Designing a minibinder against inosine-5'-monophosphate dehydrogenase

The target is inosine-5'-monophosphate dehydrogenase from Chloroflexota, an enzyme of guanine nucleotide synthesis. The sequence used here may represent just one of its domains.

Target sequence: MERKPKPYTVAEIMTSPVVTVPPDMPVEDALHLMVQKGISSVVVEPEGPHGTWGIMTKRDILKKVVAADRPLKGLKVRDLMSAPLITVSPDTTIRQCSIIMLDANIRRAVVMQDGKPVGIVSDTDIFQAVEERGWGPD

Starting binder, an 89-residue helical minibinder: SLSEEERREKYDALTEAIFEKFLRRNGASSFSPESLRLLRYVIADVIAEIFSSFSDEQLEAFVNWFKSSDDGLADFDDFLDFDFDEDDQ

Predicted starting complex, target first:
């Protein structure tokens, strides 16, 4: 006798572990790290006890440095990041996560557990998961 | 219609044009040589991502428009504002 099917959650599709960086990291160093690790985004640590988590992406570099015609020297990750983060829990279903991301007009949600980032889910991750297995139960 | 090789060539042309325009305004002294190489790689990666959903006709039109632009970086920044307003993280 089987129980109800379990929800299809972001924990099952998220990318982990998350690479985090301090907000005062030079953008040039973050660039090296992102290319070295083959990742498109880094999660940015809060600055002090009242700070918030953020995220910086390769798209942020293209738009906020290259297209905006800014010199890179002297820029810190905090200068380019998006903050505060829009986050979900590991138990959030992929359907609910897609609704949150659509409502917030974001391409990536950071998965938080116990106040720490444990994964990242992109719109592409959800699309691929739905194509393979569907949305699953609510 | 464009082959995959032809599409890649257009992405490379955009990447090169964007990178060269940026360097002309900022100069190599703003970066280490390794950082310049990695920046060019990031531009290429994001260009491929952004334009992968464009039809052949849309891509060709954009490339031609960008090449004819008097202030290509500013025009590209305006284009990204439309795209990023929908996708701002």
């Amino acid at each position: 006798m089987e129980r109800k099917p379990k929800p299809y959650t972001v924990a099952e599709i998220m990318t982990s572990p998350v690479v985090t960086v301090p907000p005062d990291m030079p953008v040039e160093d973050a660039l090296h790290l992102m290319v070295q690790k083959g990742i498109s985004s880094v999660v940015v640590e809060p600055e002090g006890p009242h700070g918030t988590w953020g995220i910086m992406t390769k798209r942020d570099i293209l738009k906020k440095v290259v297209a905006a015609d800014r010199p890179l020297k002297g820029l810190k990750v905090r200068d380019l990041m998006s903050a505060p983060l829009i986050t979900v829990s590991p138990d959030t279903t992929i359907r609910q996560c897609s609704i949150i991301m659509l409502d917030a007009n974001i391409r990536r949600a950071v998965v938080m557990q116990d106040g720490k980032p444990v994964g990242i889910v992109s719109d592409t991750d959800i699309f691929q998961a739905v194509e393979e297995r569907g949305w699953g139960p609510d | 219609s464009l082959s995959e090789e032809e599409r890649r060539e257009k992405y490379d042309a955009l990447t090169e044009a964007i990178f060269e325009k940026f360097l002309r305004r900022n100069g190599a002294s703003s970066f280490s040589p390794e950082s310049l190489r990695l920046l060019r790689y990031v531009i290429a990666d994001v260009i491929a991502e952004i334009f992968s959903s464009f039809s052949d006709e849309q891509l060709e039109a954009f490339v031609n428009w960008f090449k004819s632009s008097d202030d290509g970086l500013a025009d590209f920044d305006d284009f990204l504002d439309f795209d990023f307003d929908e996708d701002d993280q």

The site centers on two target helices, one bearing E28, L31, H32 and V35, the other running from K58 to A68. It extends into the loop from D69 to L72 and toward the strands and loops around I55, L85 and R107.

All structures and outcomes here are model predictions, and experiments might show something different. Each trial makes one substitution in the parent, meaning the best design so far, and is compared with it.

What happens when V changes to A at position 42? This valine, in the binder's second helix, rests against target L31 and K58. Predicted binding is far weaker, and the parent stays. The variant has no reliable docked arrangement, so its contacts are unknown. The position probably needs a close hydrophobic fit, which alanine's lone methyl group cannot supply.

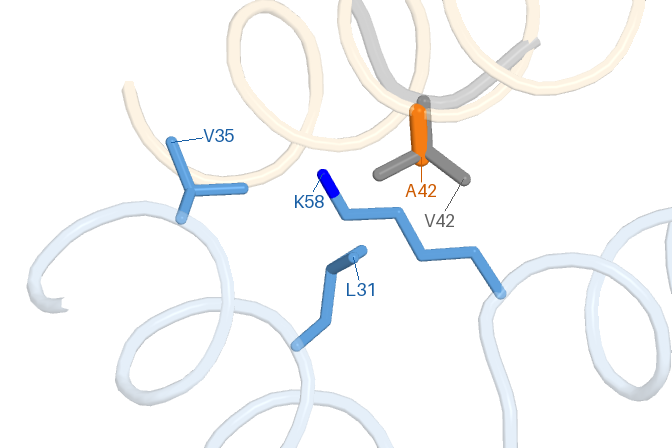
V to A at binder position 42 is shown near target L31, V35 and K58, with the old side chain gray, the new one orange and target residues blue. The close-ups each come from a single predicted structure, whose polar contacts are dashed; the discussion ignores those that don't recur across predictions.

How does V to F at position 42 fare? It puts an aromatic ring where valine meets target L31 and K58. Computed binding drops sharply, and valine is retained. Again the binder cannot be placed with confidence. Hydrophobicity alone seems insufficient, perhaps because the ring is too bulky for the space.

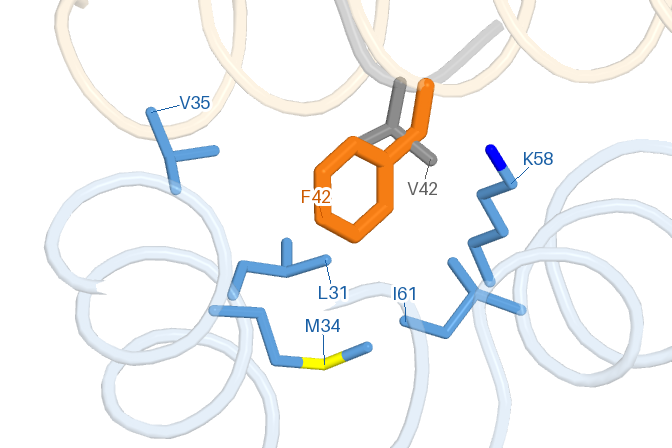
V to F at binder position 42, beside target L31, M34, V35, K58 and I61.

What is the effect of E to G at position 49? This second-helix glutamate forms a salt bridge with target R59. The substitution is predicted to be neutral and is not adopted. Glycine makes no lasting contact, while binder E86 comes to lie against target R107 and binder F84 leaves target K63. The bridge may be worth little, as is common where water competes for the charges.

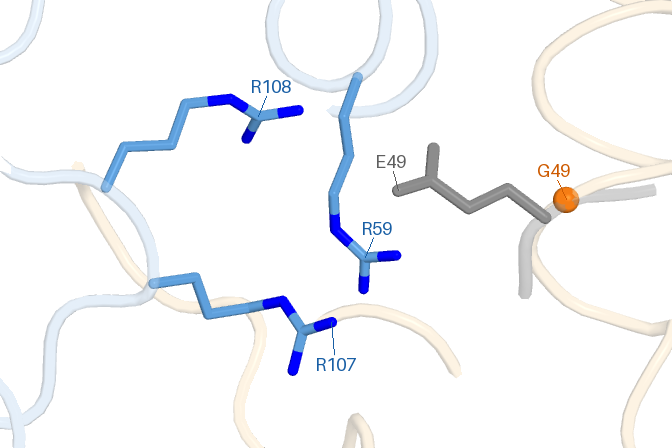
E to G at binder position 49, with target R59, R107 and R108.

How does binding respond to K to F at position 10? The lysine lies in the binder's first helix and has no consistent contact with the target. Computed binding is about the same, so the parent stands. Phenylalanine does not engage the target either, which likely explains the result. Elsewhere, binder D88 pairs with target K63, while binder F22, F76 and D77 lose their packing on target D69, L62 and A67, respectively.

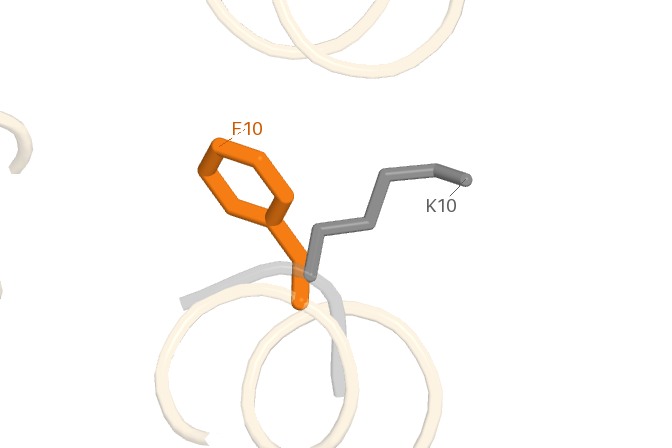
K to F at binder position 10, with no target residue near enough to draw.

What comes of N to Q at position 26? This first-helix asparagine hydrogen bonds to target D69. Predicted binding is much stronger, and the variant becomes the parent. Glutamine keeps that bond, adds one to the backbone of D69 and leans against target P71. Its extra methylene group plausibly gives the same amide chemistry enough reach to engage the loop more fully.

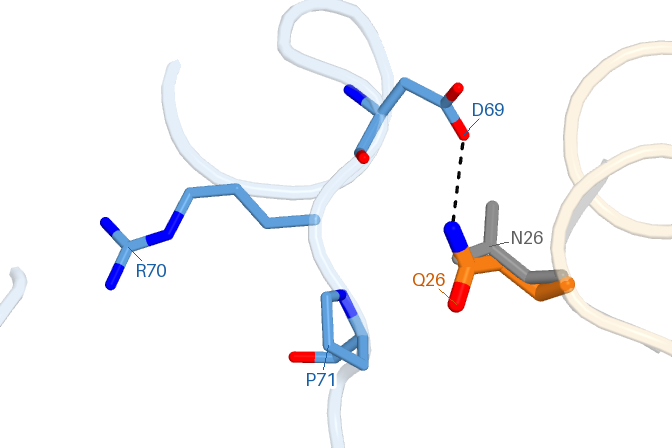
N to Q at binder position 26, next to target D69, R70 and P71.

Where does F to Y at position 22 lead? In the parent, now carrying Q26, this first-helix ring lies against target V65, V66 and D69. The variant is superior by the score and takes over as parent. Tyrosine preserves the packing and also hydrogen bonds to the backbone of target R70 and L72. The ring appears to cover the hydrophobic end of the target helix while holding its new hydroxyl within reach of the loop.

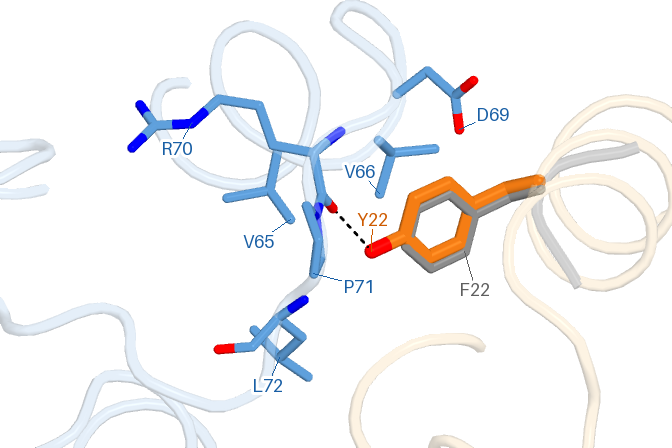
F to Y at binder position 22, with target V65, V66 and D69 through L72.

What does F to L at position 76 do? The phenylalanine, in the binder's fourth helix, touches target L62. Predicted binding hardly moves, and the parent keeps Y22 and Q26 as its only changes. Leucine touches target A67 instead, so one hydrophobic contact may simply stand in for another.

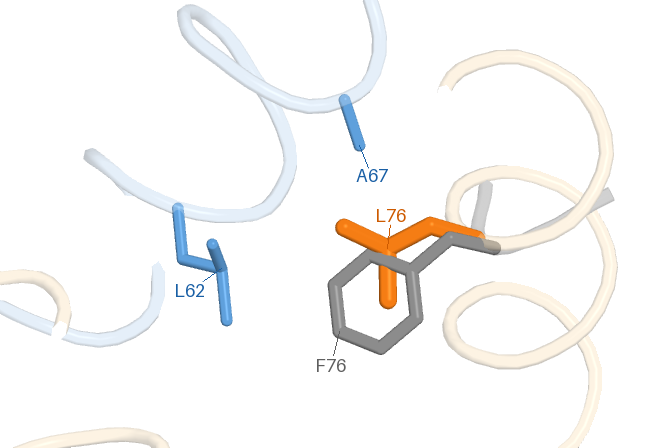
F to L at binder position 76, near target L62 and A67.

How does D to E at position 77 turn out? This fourth-helix aspartate makes a salt bridge with target K63 and sits against A67. The substitution is predicted to be neutral and is left behind. Glutamate loses the bridge but contacts both target A67 and A68. Either the added packing compensates, or the bridge contributes little.

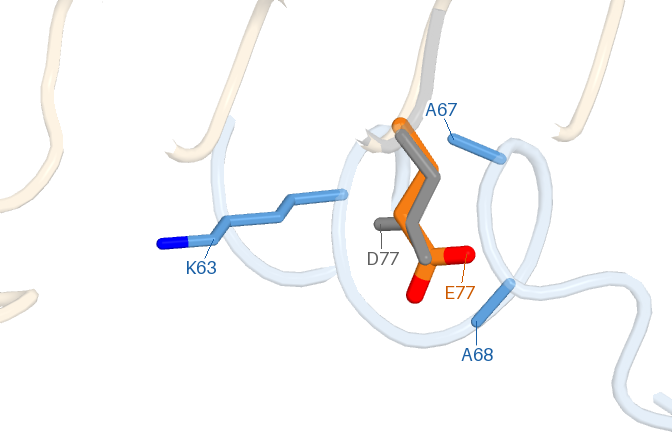
D to E at binder position 77, alongside target K63, A67 and A68.

What follows from Y to I at position 22? The tyrosine covers target V65, V66 and D69 and bonds to the backbone of R70 and L72. Computed binding goes down steeply, so tyrosine remains. Isoleucine reaches only V65. Binder Q26 loses its hydrogen bonds to target D69, and binder R25 trades its salt bridge with D69 for bonds to the backbone of V65 and V66. A new hydrogen bond from binder E34 to target H32 does not make up the difference. Since both phenylalanine and tyrosine span this patch, the ring probably helps position its neighbors against the loop.

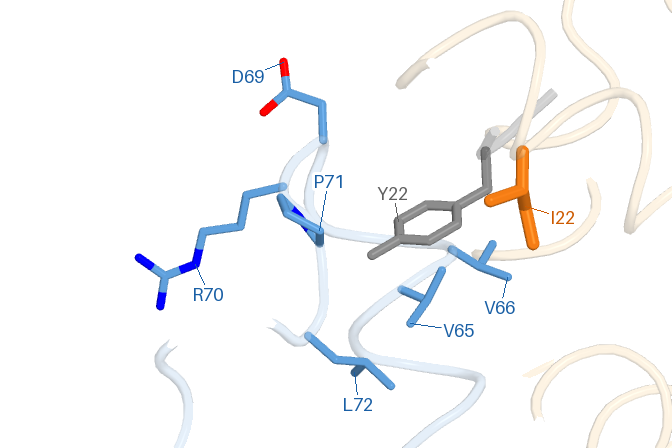
Y to I at binder position 22, with target V65, V66 and D69 through L72.

What is the result of L to I at position 80? This fourth-helix leucine lies along target K63. The variant is inferior by the score and is dropped. Isoleucine still touches K63, but binder D81 loses its salt bridge to that lysine, while binder E86 gains packing and a salt bridge with target R107. Branching closer to the backbone may unsettle the helix or its fit, though these mixed changes do not establish a cause.

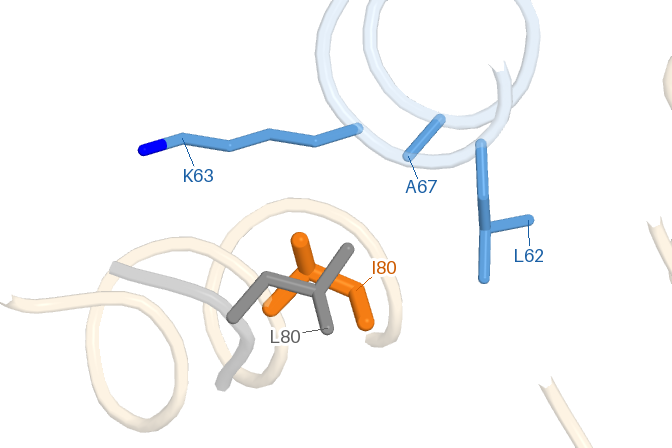
L to I at binder position 80, near target L62, K63 and A67.

What happens with D to N at position 88? This aspartate, in the binder's C-terminal tail, only grazes target T57, D60 and S82. Computed binding holds level, and the parent is unchanged. Asparagine brushes the same residues, suggesting that the contact is too loose for the charge to matter.

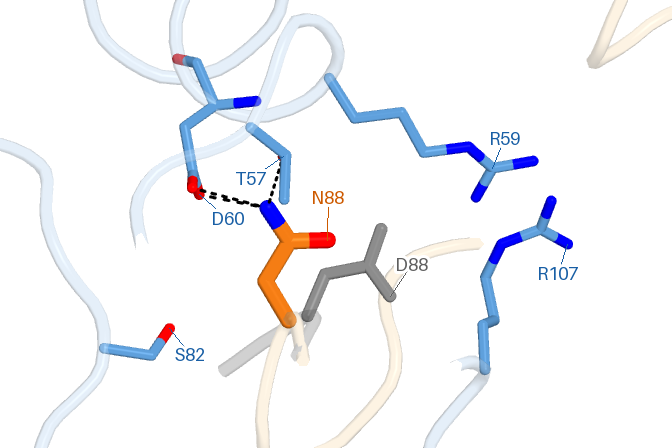
D to N at binder position 88, with target T57, R59, D60, S82 and R107.

How does E to D at position 34 compare with the parent? The glutamate, early in the binder's second helix, makes only glancing contact with target H32. Predicted binding is essentially the same, so glutamate stays. Aspartate is just as marginal, and distant binder D87 picks up contact with target I106. Side-chain length seems unimportant at this edge.

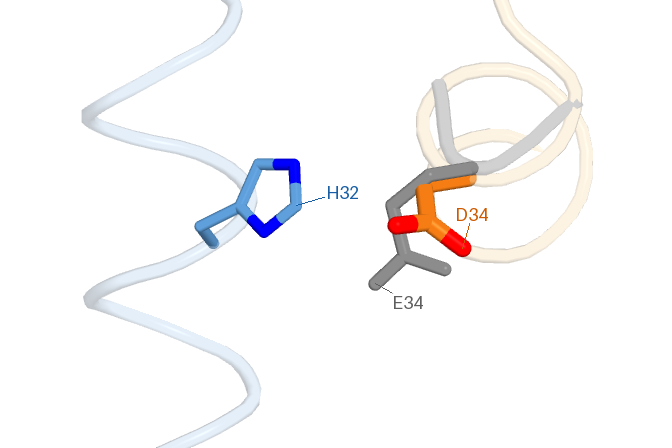
E to D at binder position 34, beside target H32.

What comes of V to Y at position 42? In the current parent, the valine nestles against target L31, K58 and I61. The substitution is predicted to be strongly deleterious and is discarded. Tyrosine contacts target L31, M34, V35 and K58 and hydrogen bonds to the backbone of M34, V35 and I39, while binder D45 gains packing on K58. These added contacts do not explain the decline. Contact with I61 is lost, and the large ring may force a poorer fit between the helices.

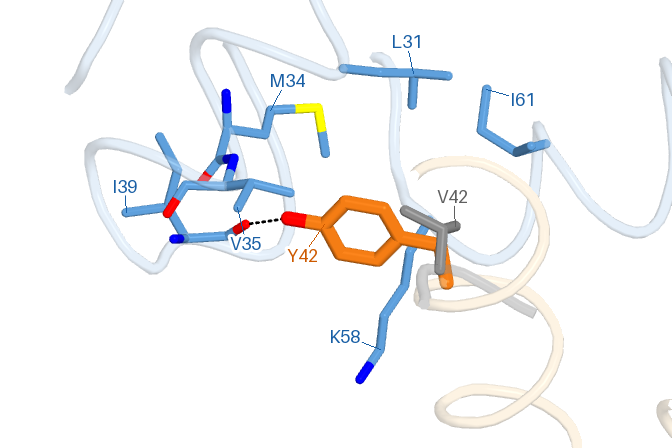
V to Y at binder position 42, among target L31, M34, V35, I39, K58 and I61.

And how does V to K at position 42 fare? It places a long, positively charged side chain where valine meets target L31, K58 and I61. Predicted binding is far weaker, so the parent is kept. No dependable bound structure emerges. Burying a charge among hydrophobic residues and beside another lysine is likely costly. Together, the variants here point to a space suited to valine's size and nonpolar character.

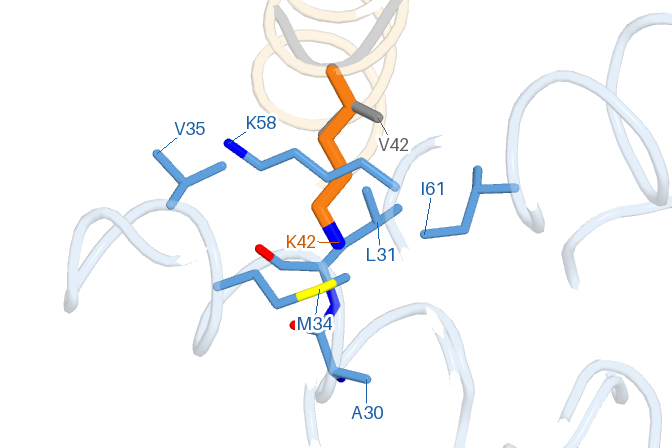
V to K at binder position 42, overlaid on the parent's pose, with target A30, L31, M34, V35, K58 and I61.

What does D to E at position 88 do? The tail aspartate skims target T57, D60 and S82. The score shows no real difference, and aspartate is retained. Glutamate brings its negative charge close to that of target D60, but a flexible tail can probably accommodate the repulsion.

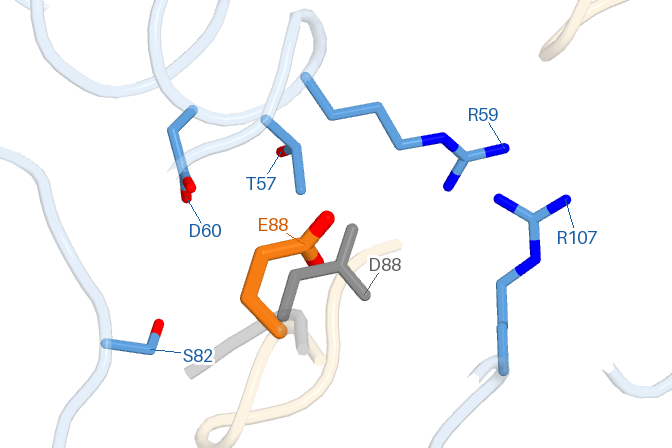
D to E at binder position 88, with target T57, R59, D60, S82 and R107.

What is the effect of E to D at position 49? In the current parent, this glutamate has only faint contact with target R59. The substitution is predicted to be neutral and is not carried forward. Aspartate forms a salt bridge with R59, and binder L73 settles against target V66 and A67. Since neither removing a bridge with glycine nor making one with aspartate shifts the outcome, this pairing appears dispensable.

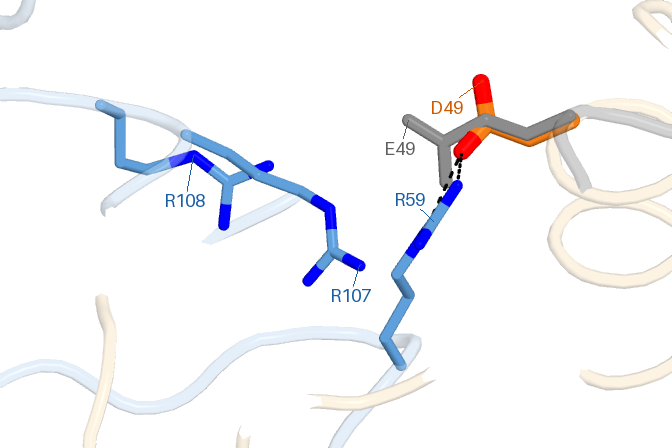
E to D at binder position 49, near target R59, R107 and R108.

The best design overall combines N to Q at position 26 with F to Y at position 22. Its predicted binding is much stronger than that of the starting binder, and its interface is modelled with confidence.

Final sequence: SLSEEERREKYDALTEAIFEKYLRRQGASSFSPESLRLLRYVIADVIAEIFSSFSDEQLEAFVNWFKSSDDGLADFDDFLDFDFDEDDQ

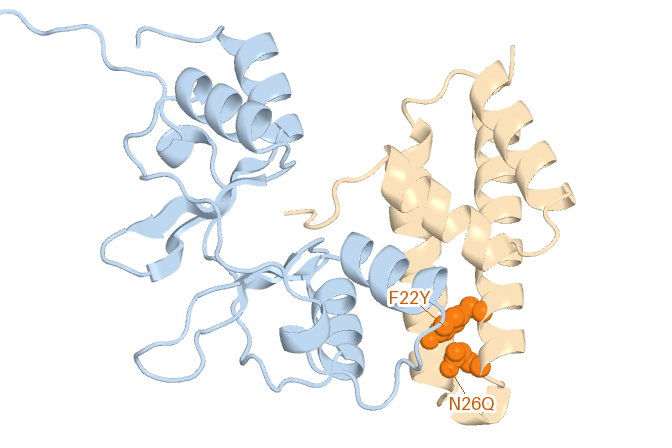
The whole final complex, with the target pale blue, the binder pale orange and the side chains that differ from the start as orange spheres.

For this target, the predictions favor a snug hydrophobic core with well-placed hydrogen bonds beside it. Binder position 42 prefers compact valine against target L31, K58 and I61 over the smaller, aromatic and charged alternatives tried. Binder L38, L39, I43 and V46 extend this core across the target helices, although they are untested. At the target loop from D69 to L72, the predictions favor an aromatic ring at binder position 22, best with tyrosine's hydroxyl, and glutamine's longer amide at position 26. They argue against isoleucine at position 22, and also at position 80, where leucine does better against target K63. The substitutions tried at binder positions 10, 34, 49, 76, 77 and 88 make little computed difference, and an added salt bridge or a longer list of contacts is no assurance of stronger predicted binding.